# Antibody design against a bacterial DUF6455 protein

The target is a bacterial protein containing a DUF6455 domain. The site is mostly helical, with a short stretch of loop, and mixes acidic, basic and hydrophobic side chains.

Target sequence: MPLLSLYKRMMRKADLMERMIDTVDVRDALETRADHANVLRRAANRCMTCAEPDACQSWLAEHDHADEAPGYCRNHDMFERLKHDIEAERLTHA

The binder is an antibody Fv, with a heavy chain (HC) and a light chain (LC) each numbered sequentially.

Starting design: VH: QVQLQQSGPRLVRPSQTLSLTCAISGDSVNNKRNIWSWIRQSPSRGLEWLGRTTKRLFAPNDYAVSVKSRITVNPDTSRNQFTLQLNSVTPEDTALYYCARLEYGGGIKEIWGQGTLVTVSS VL: QSALTQPASVSGSPGQSITISCTGTSSDVGDGDPVSWYQQHPDKAPKVLLYENSYRPSGVSSRFSGSKSGNTASLTISGLQAEDQADYHCSSDDDFGRPVFGGGTKLTVL

Folding the sequences together gives this model.
Amino acid sequence: MPLLSLYKRMMRKADLMERMIDTVDVRDALETRADHANVLRRAANRCMTCAEPDACQSWLAEHDHADEAPGYCRNHDMFERLKHDIEAERLTHA
Amino acid sequence: QVQLQQSGPRLVRPSQTLSLTCAISGDSVNNKRNIWSWIRQSPSRGLEWLGRTTKRLFAPNDYAVSVKSRITVNPDTSRNQFTLQLNSVTPEDTALYYCARLEYGGGIKEIWGQGTLVTVSS
Amino acid sequence: QSALTQPASVSGSPGQSITISCTGTSSDVGDGDPVSWYQQHPDKAPKVLLYENSYRPSGVSSRFSGSKSGNTASLTISGLQAEDQADYHCSSDDDFGRPVFGGGTKLTVL
């Protein structure tokens, strides 16, 4: 596989992850974390090994918004944890 | 609903700068989900993507190689619009110019402006 | 000098099926880059018909279908109607993620 083609595929998978972050509405929760760069890097790495990239692309094309990522998404639990953490912070500062 | 409204001159003389504007309603030029593009269409070259501006983390702002030395695409937050500037135009730049909100791989969120026919001639 | 090759024209009679091809290279269509198809009526902006090779947006007739094999994508229109007379464009990405278009195909309905 040429290096340029591999790079393009990696960037496309990272872009799909970014689209998912917006579709499940966790960008604000993510960007307020001090470790957000590490969280993004780990999330992108999970996408690189994802067995369902075509299903992911199709699902994202159909959904402007969703409460939850599809069950096959390797970042599903991380997105749910982000939502839980931001809600806990909001209640703590109430 | 999202709409793109184009404006700009219809006639530009050779060597001048072509400037076009795409006003956005129903969405924000700074929305990190979106990729704002310019595309032109001519009988000799068909549809030709020119460039994009975006706030996405994993998509670079970029331009078509054929115009890269002469083109700038910029967002304008205060007016919620984005612009095209194409320097040093020649008659070969005569085309129907579209702005669009595009997505990688396409999608239901793609929206195109109405088109602006620009003639480059003395 | 289009990056993607389409036939310049195709024709068919009402009720028939026709297929428009879009041939790229192993570095774009053949490299797993998704293909989009656009319909363009005279004096109108292009409208997306298919994306992700075969996915139809809501509101697009099921008469439009798409497939991809190797370096070639195909748009099939079944049950051809007069309103289908238009230009059809395919699109994919180059090695740097820049959109590239085919030269376009004019469909004539006899």

Binder residues carry an HC or LC label, and unlabelled residues belong to the target. Every gain, loss or lack of change described here is a computed estimate, as is every structure, and none is measured. Each mutant is built on the current lead, the best design so far, and compared with it.

## The heavy-chain loops and CDR-L1

What happens with asparagine in place of HC Gly107, in CDR-H3?

Result: Predicted affinity rises, and the mutant becomes the current lead. Glycine has no steady target contact, and asparagine only grazes Asp64. Meanwhile, HC Arg33 and HC Lys109 lose their bonds to Asp64, and LC Asp31 loses its hydrogen bond to Ser5. These contacts do not explain the gain.

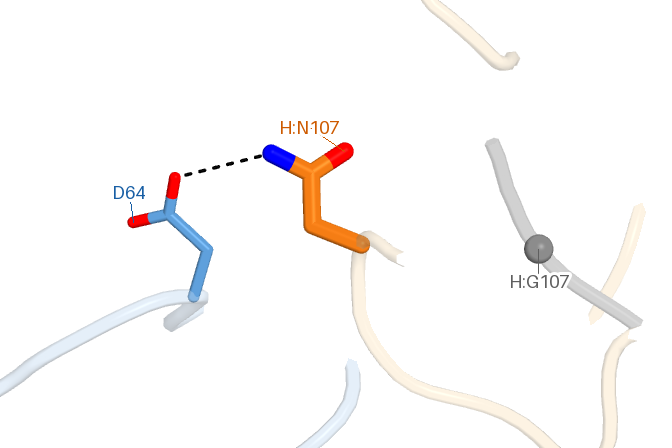
Asparagine (orange) in place of HC Gly107 (gray) near target Asp64 (blue), with the old binder laid onto the new pose. These views use one predicted model apiece and draw its polar contacts as dashes; only those that persist from model to model count as bonds in the text.

How does CDR-H2 respond to asparagine in place of both HC Arg56 and HC Ala59?

Result: The pair is predicted to impair binding severely and is dropped. In the lead, the arginine forms a salt bridge with Asp15 and packs against Glu18, while the alanine just brushes Met11. The mutant has no reliable pose. Losing a positive charge beside acidic residues is a plausible cause, though neither replacement is tested alone.

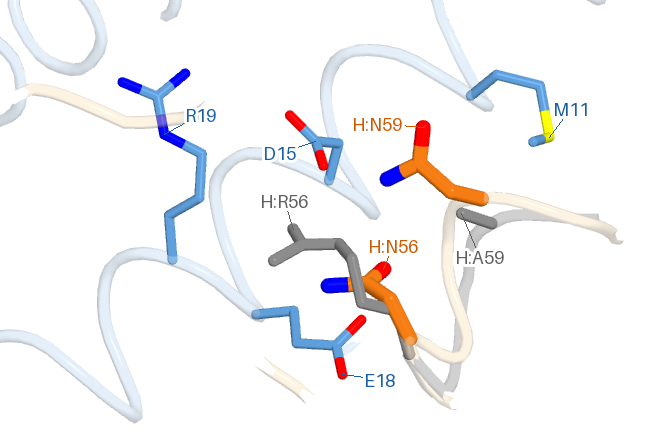
Asparagines in place of HC Arg56 and HC Ala59, overlaid on the earlier pose with Met11, Asp15, Glu18 and Arg19.

What does leucine in place of LC Pro34 do in CDR-L1?

Result: Predicted affinity falls, so the lead is unchanged. Leucine packs against Gln57, which proline hardly reaches, and the LC Asp93 backbone gains a hydrogen bond to Lys8. However, LC Glu52 loses its hydrogen bond to Gln57 and its packing against Ala61, which may outweigh those gains.

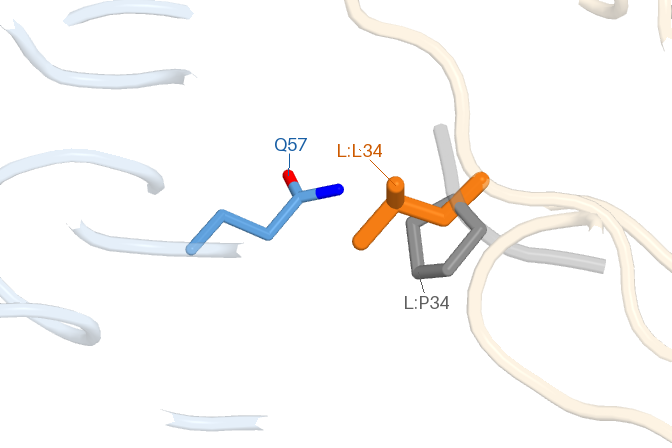
Leucine in place of LC Pro34, beside Gln57.

What about phenylalanine in place of HC Leu57 in CDR-H2, with arginine in place of HC Tyr104 in CDR-H3?

Result: The pair is predicted to improve binding, and both are carried forward. Phenylalanine keeps the backbone hydrogen bond to Glu18 and the packing against Leu40, and trades packing against Glu18 for Ala37 and Arg41. Where tyrosine only skims Asp15 and Arg19, arginine forms a salt bridge with Asp15, despite the like charge of Arg19 nearby. The HC Gly105 backbone also gains a hydrogen bond to Arg19. The larger hydrophobic surface, the new charge pair or both could be responsible.

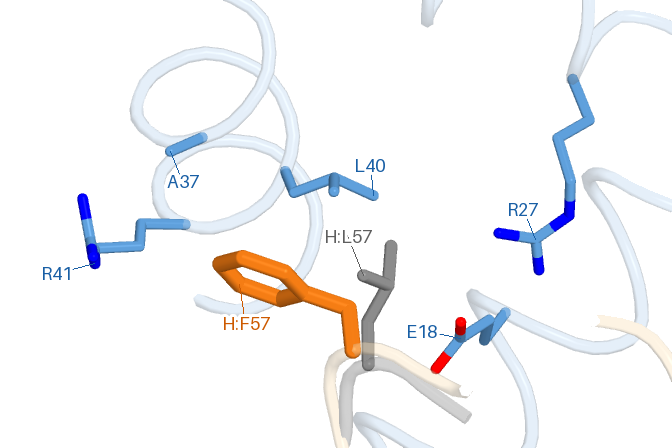
Phenylalanine in place of HC Leu57, among Glu18, Arg27, Ala37, Leu40 and Arg41.

On this lead, what is the effect of leucine in place of LC Pro34?

Result: This time it is predicted to be helpful, and it joins the lead. Like proline, leucine makes only glancing contact with Gln57. Elsewhere, HC Asn107 gains a backbone-to-backbone hydrogen bond with Leu60 and LC Tyr55 packs against Gln57, although LC Glu52 now lies near the like-charged Asp15. The benefit appears indirect, and dependent on the rest of the design.

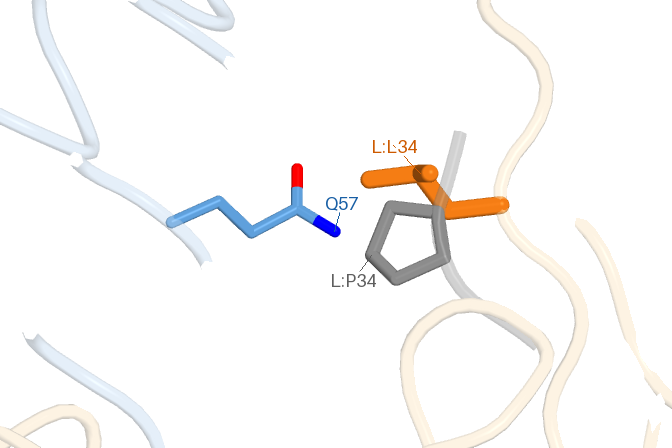
Leucine in place of LC Pro34, shown with Gln57.

What follows from arginine in place of HC Phe57?

Result: Predicted affinity falls sharply, and phenylalanine stays. Its ring rests against Ala37, Leu40 and Arg41, whereas the mutant cannot be placed with confidence. A positive charge probably fits poorly between hydrophobic Leu40 and positive Arg41.

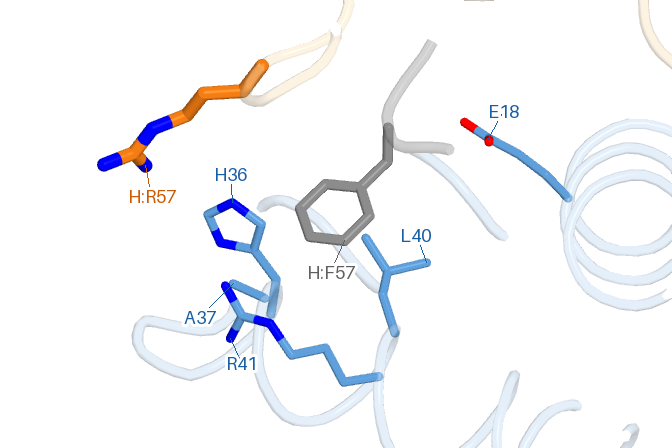
Arginine in place of HC Phe57, overlaid on the earlier pose with Glu18, His36, Ala37, Leu40 and Arg41.

How does a mutant fare with leucine in place of HC Phe57, tyrosine in place of HC Arg104, glycine in place of HC Asn107 and serine in place of LC Asp33?

Result: The set is predicted to be very harmful and is discarded. No dependable pose emerges. The HC replacements restore starting residues at positions that now engage the Leu40 patch, Asp15, Leu60 and Ala61. Serine also removes the CDR-L1 charge that pairs with Lys8. The blame cannot be divided among them.

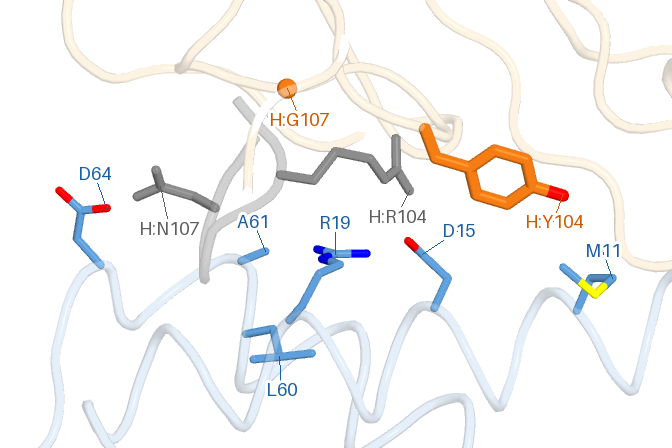
Tyrosine in place of HC Arg104 and glycine in place of HC Asn107, overlaid on the earlier pose near Asp15, Arg19, Leu60 and Ala61.

## Around Leu40, Asp64 and CDR-H1

What comes of tryptophan in place of HC Phe57, with glutamine in place of HC Ile108 in CDR-H3?

Result: Predicted affinity is about the same, and the lead stands. Tryptophan keeps the Glu18 hydrogen bond and Leu40 contact, but lies against Arg27, Leu30 and Glu31 instead of Ala37 and Arg41. Glutamine gives up isoleucine's packing against Arg19, where HC Arg104 now packs. HC Arg56 swaps a salt bridge from Asp15 to Glu18. The exchanges seem to balance.

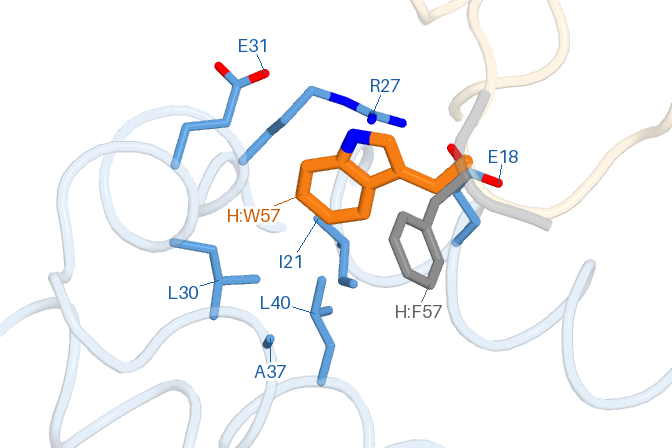
Tryptophan in place of HC Phe57, with Glu18, Arg27, Leu30, Glu31 and Leu40.

And tryptophan in place of HC Phe57 on its own?

Result: It is predicted to be harmless but brings no clear gain, so it is not kept. The larger ring covers Glu18, Ile21, Arg27, Leu30, Glu31 and Leu40, while neighbouring HC Phe58 loses its packing against Leu40 and Ala44. One ring may be gaining at the other's expense.

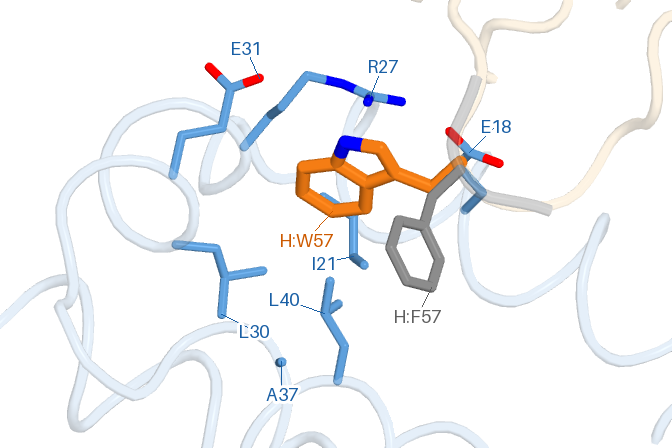
Tryptophan in place of HC Phe57, among Glu18, Ile21, Arg27, Leu30, Glu31 and Leu40.

What does phenylalanine in place of HC Lys109 do in CDR-H3?

Result: It is predicted to impair binding greatly and is rejected. In the current lead, lysine again forms a salt bridge with Asp64, while the mutant has no convincing pose. This result alone cannot separate the loss of a charge from the arrival of a bulky ring.

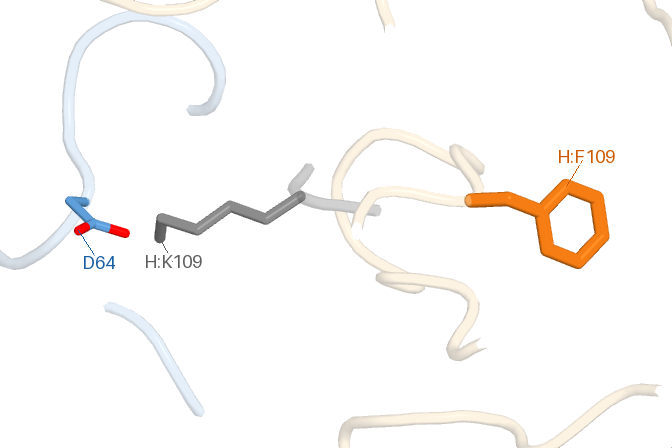
Phenylalanine in place of HC Lys109, overlaid on the earlier pose beside Asp64.

How does aspartate in place of HC Asn30, in CDR-H1, fare?

Result: Predicted affinity hardly moves, and the lead is retained. Neither side chain touches the target steadily, so the added charge presumably has little to act on.

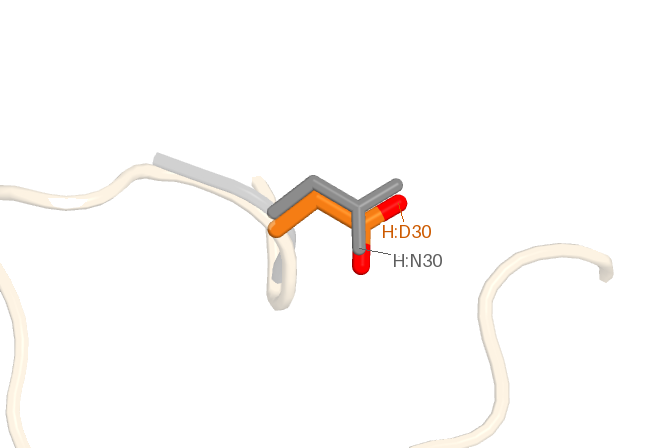
Aspartate in place of HC Asn30, with no target residue close enough to draw.

What about glutamine in place of HC Lys109?

Result: The replacement is predicted to be harmless, though it is not adopted. The Asp64 salt bridge disappears, while HC Arg104 gains packing against Arg19 and LC Leu34 against Arg12. The bridge thus looks dispensable, suggesting that phenylalanine's trouble here is its bulk or hydrophobicity.

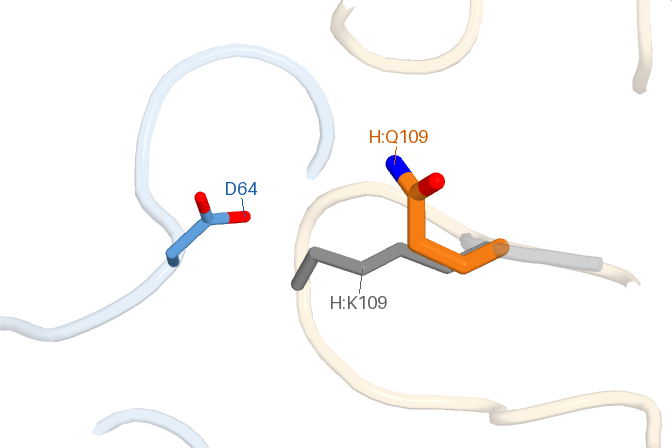
Glutamine in place of HC Lys109, near Asp64.

## Across the heavy- and light-chain contacts

What happens with tyrosine in place of both HC Phe58 and HC Gly106, proline in place of HC Ile108 and histidine in place of LC Asp33?

Result: Predicted affinity falls steeply, and none is kept. In the lead, HC Phe58 sits against Ala14, Met17, Leu40 and Ala44, and the HC Gly106 backbone bonds to Arg19 and Thr23. HC Ile108 packs against Arg19, and LC Asp33 pairs with Lys8. The mutant's placement is uncertain. A hydroxyl in a hydrophobic patch, a distorted CDR-H3 or the lost charge could each contribute.

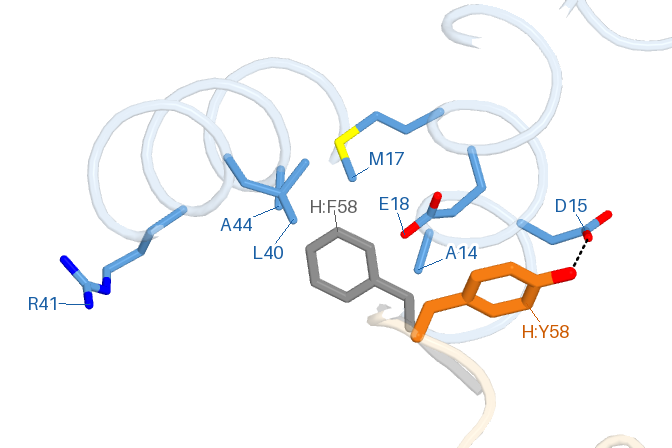
Tyrosine in place of HC Phe58, with Ala14, Met17, Glu18, Leu40 and Ala44.

What is the effect of phenylalanine in place of both HC Gly105, in CDR-H3, and LC Tyr55, in CDR-L2?

Result: The pair is predicted to be very harmful, so the lead stays. The glycine backbone bonds to Arg19, and the tyrosine lies along Gln57, Ser58 and Ala61, with a hydrogen bond to Ser58. No trustworthy pose is found for the mutant. Crowding in CDR-H3 and removal of the tyrosine hydroxyl are both possible causes.

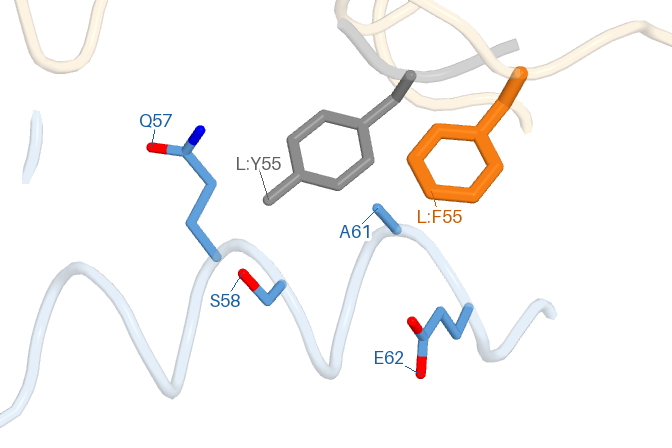
Phenylalanine in place of LC Tyr55, beside Gln57, Ser58, Ala61 and Glu62.

How does glutamine in place of HC Ile108 combine with tyrosine in place of LC Asp95, in CDR-L3?

Result: Predicted binding is essentially unchanged, and neither is carried forward. Glutamine largely withdraws from Arg19, which HC Arg104 again packs against. Tyrosine keeps the Leu4 contact and exchanges the Lys8 salt bridge for packing, plausibly along the lysine's hydrocarbon stem. HC Arg56 also loses its bridge to Asp15.

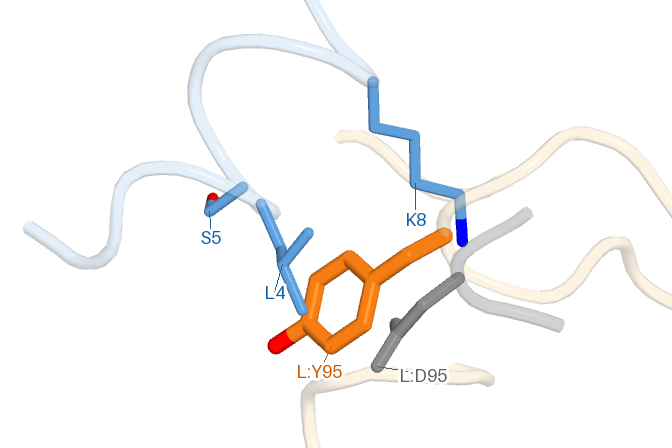
Tyrosine in place of LC Asp95, near Leu4, Ser5 and Lys8.

What follows from lysine in place of HC Arg56, with alanine in place of LC Asp95?

Result: Predicted affinity holds roughly level, leaving the lead as it is. Lysine still packs against Glu18 but lacks arginine's salt bridges to Asp15 and Asp22. Alanine still meets Leu4 but cannot pair with Lys8. These bridges appear nonessential, although lysine's positive charge may still suit the acidic surroundings.

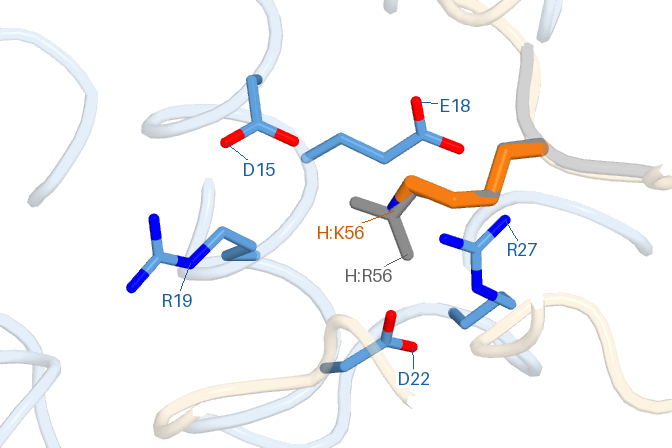
Lysine in place of HC Arg56, among Asp15, Glu18, Arg19, Asp22 and Arg27.

What comes of tryptophan in place of HC Phe57, alanine in place of LC Glu52, phenylalanine in place of LC Ser54 and tyrosine in place of LC Asp95?

Result: The combination is predicted to improve binding and becomes the current lead. The pose shifts. Tryptophan again leaves Ala37 and Arg41 for Arg27, Leu30 and Glu31, and tyrosine packs against Leu4 and Lys8. In CDR-L2, alanine merely brushes Ala61, giving up glutamate's Arg19 salt bridge and Gln57 packing but removing a negative charge near Asp15. Neither residue at LC position 54 makes steady contact.

Elsewhere, HC Arg33 bonds to the Asp64 backbone, HC Arg56 to Glu18 and HC Asn107 to Thr23. HC Arg104 loses both its Asp15 bridge and its closeness to Arg19. Since the tryptophan and tyrosine appear in earlier neutral mutants, the CDR-L2 replacements may matter, but no single one can be credited.

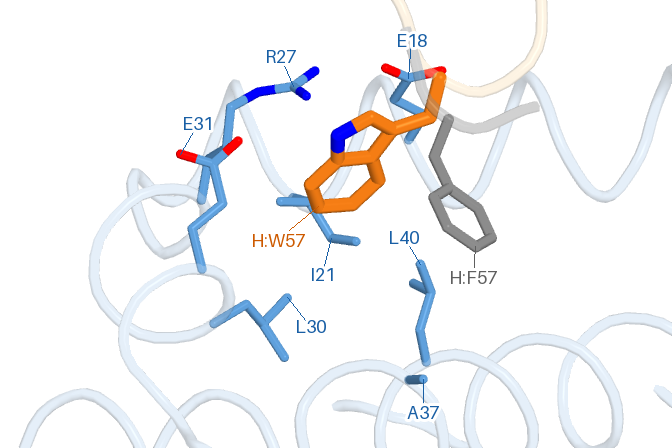
Tryptophan in place of HC Phe57, shown with Glu18, Arg27, Leu30, Glu31, Ala37 and Leu40.

What about asparagine in place of HC Ile35, in CDR-H1, with tyrosine in place of HC Phe58?

Result: Predicted affinity falls a long way, and the mutant is set aside. Isoleucine scarcely reaches Arg19, while phenylalanine nestles against Ala14, Met17, Glu18 and Leu40. The mutant lacks a credible pose. Both mutants with tyrosine here fare badly, casting suspicion on its hydroxyl, but a polar residue at HC position 35 could also unsettle the antibody's own packing.

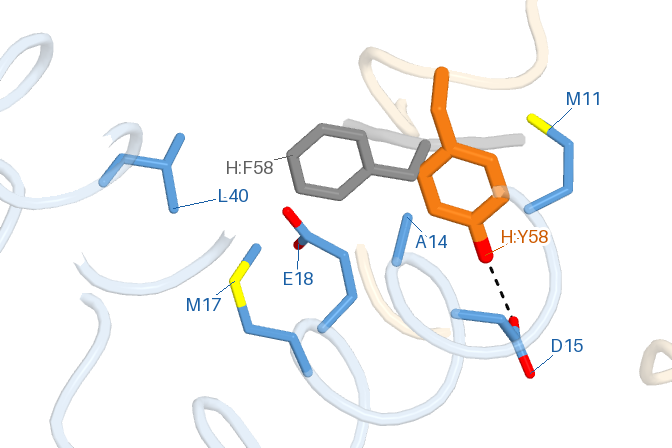
Tyrosine in place of HC Phe58, near Met11, Ala14, Met17, Glu18 and Leu40.

## The whole interface

The best design carries HC Trp57, HC Arg104 and HC Asn107, together with LC Leu34, LC Ala52, LC Phe54 and LC Tyr95. Its predicted binding is far better than that of the starting design, and its interface is modelled with confidence.

Final design: VH: QVQLQQSGPRLVRPSQTLSLTCAISGDSVNNKRNIWSWIRQSPSRGLEWLGRTTKRWFAPNDYAVSVKSRITVNPDTSRNQFTLQLNSVTPEDTALYYCARLERGGNIKEIWGQGTLVTVSS VL: QSALTQPASVSGSPGQSITISCTGTSSDVGDGDLVSWYQQHPDKAPKVLLYANFYRPSGVSSRFSGSKSGNTASLTISGLQAEDQADYHCSSDDYFGRPVFGGGTKLTVL

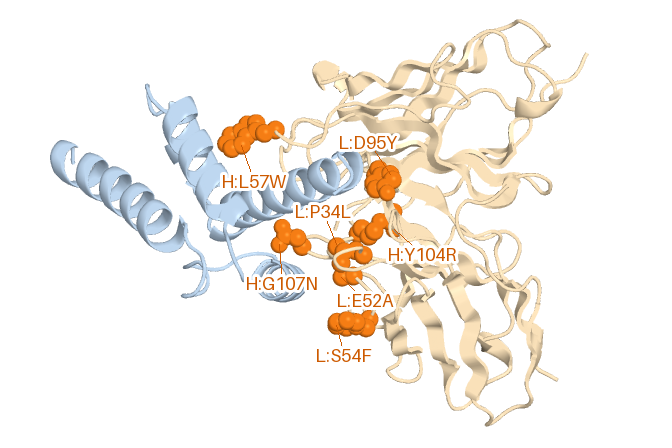
The final complex, with the target pale blue, the binder pale orange and side chains that differ from the start as orange spheres.

The predictions favor hydrophobic side chains in CDR-H2: phenylalanine or tryptophan at HC position 57 against Leu40, and HC Phe58 against Ala14 and Met17, both with backbone hydrogen bonds to Glu18. Beside them, arginine or lysine at HC position 56 suits the acidic Asp15, Glu18 and Asp22. In CDR-H3, they favor asparagine at HC position 107, which ends up bonding to Thr23 and the backbones of Leu60 and His63, while HC Glu103 pairs with Arg19.

On the light chain, the favored design pairs acidic LC Asp33 with Lys8 and sets LC Leu34 against Gln57, although that leucine helps in only one of two backgrounds. Aromatic LC Tyr51 and LC Tyr55 cover Ala61, and LC Phe96 covers Leu4 and Tyr7. LC position 95 accepts varied side chains.

The predictions argue most directly against arginine at HC position 57 and phenylalanine at HC position 109. On the weaker evidence of combined replacements, they also discourage tyrosine at HC position 58, bulky rings in place of HC Gly105 or HC Gly106, and removing the charge at HC position 56 or LC position 33.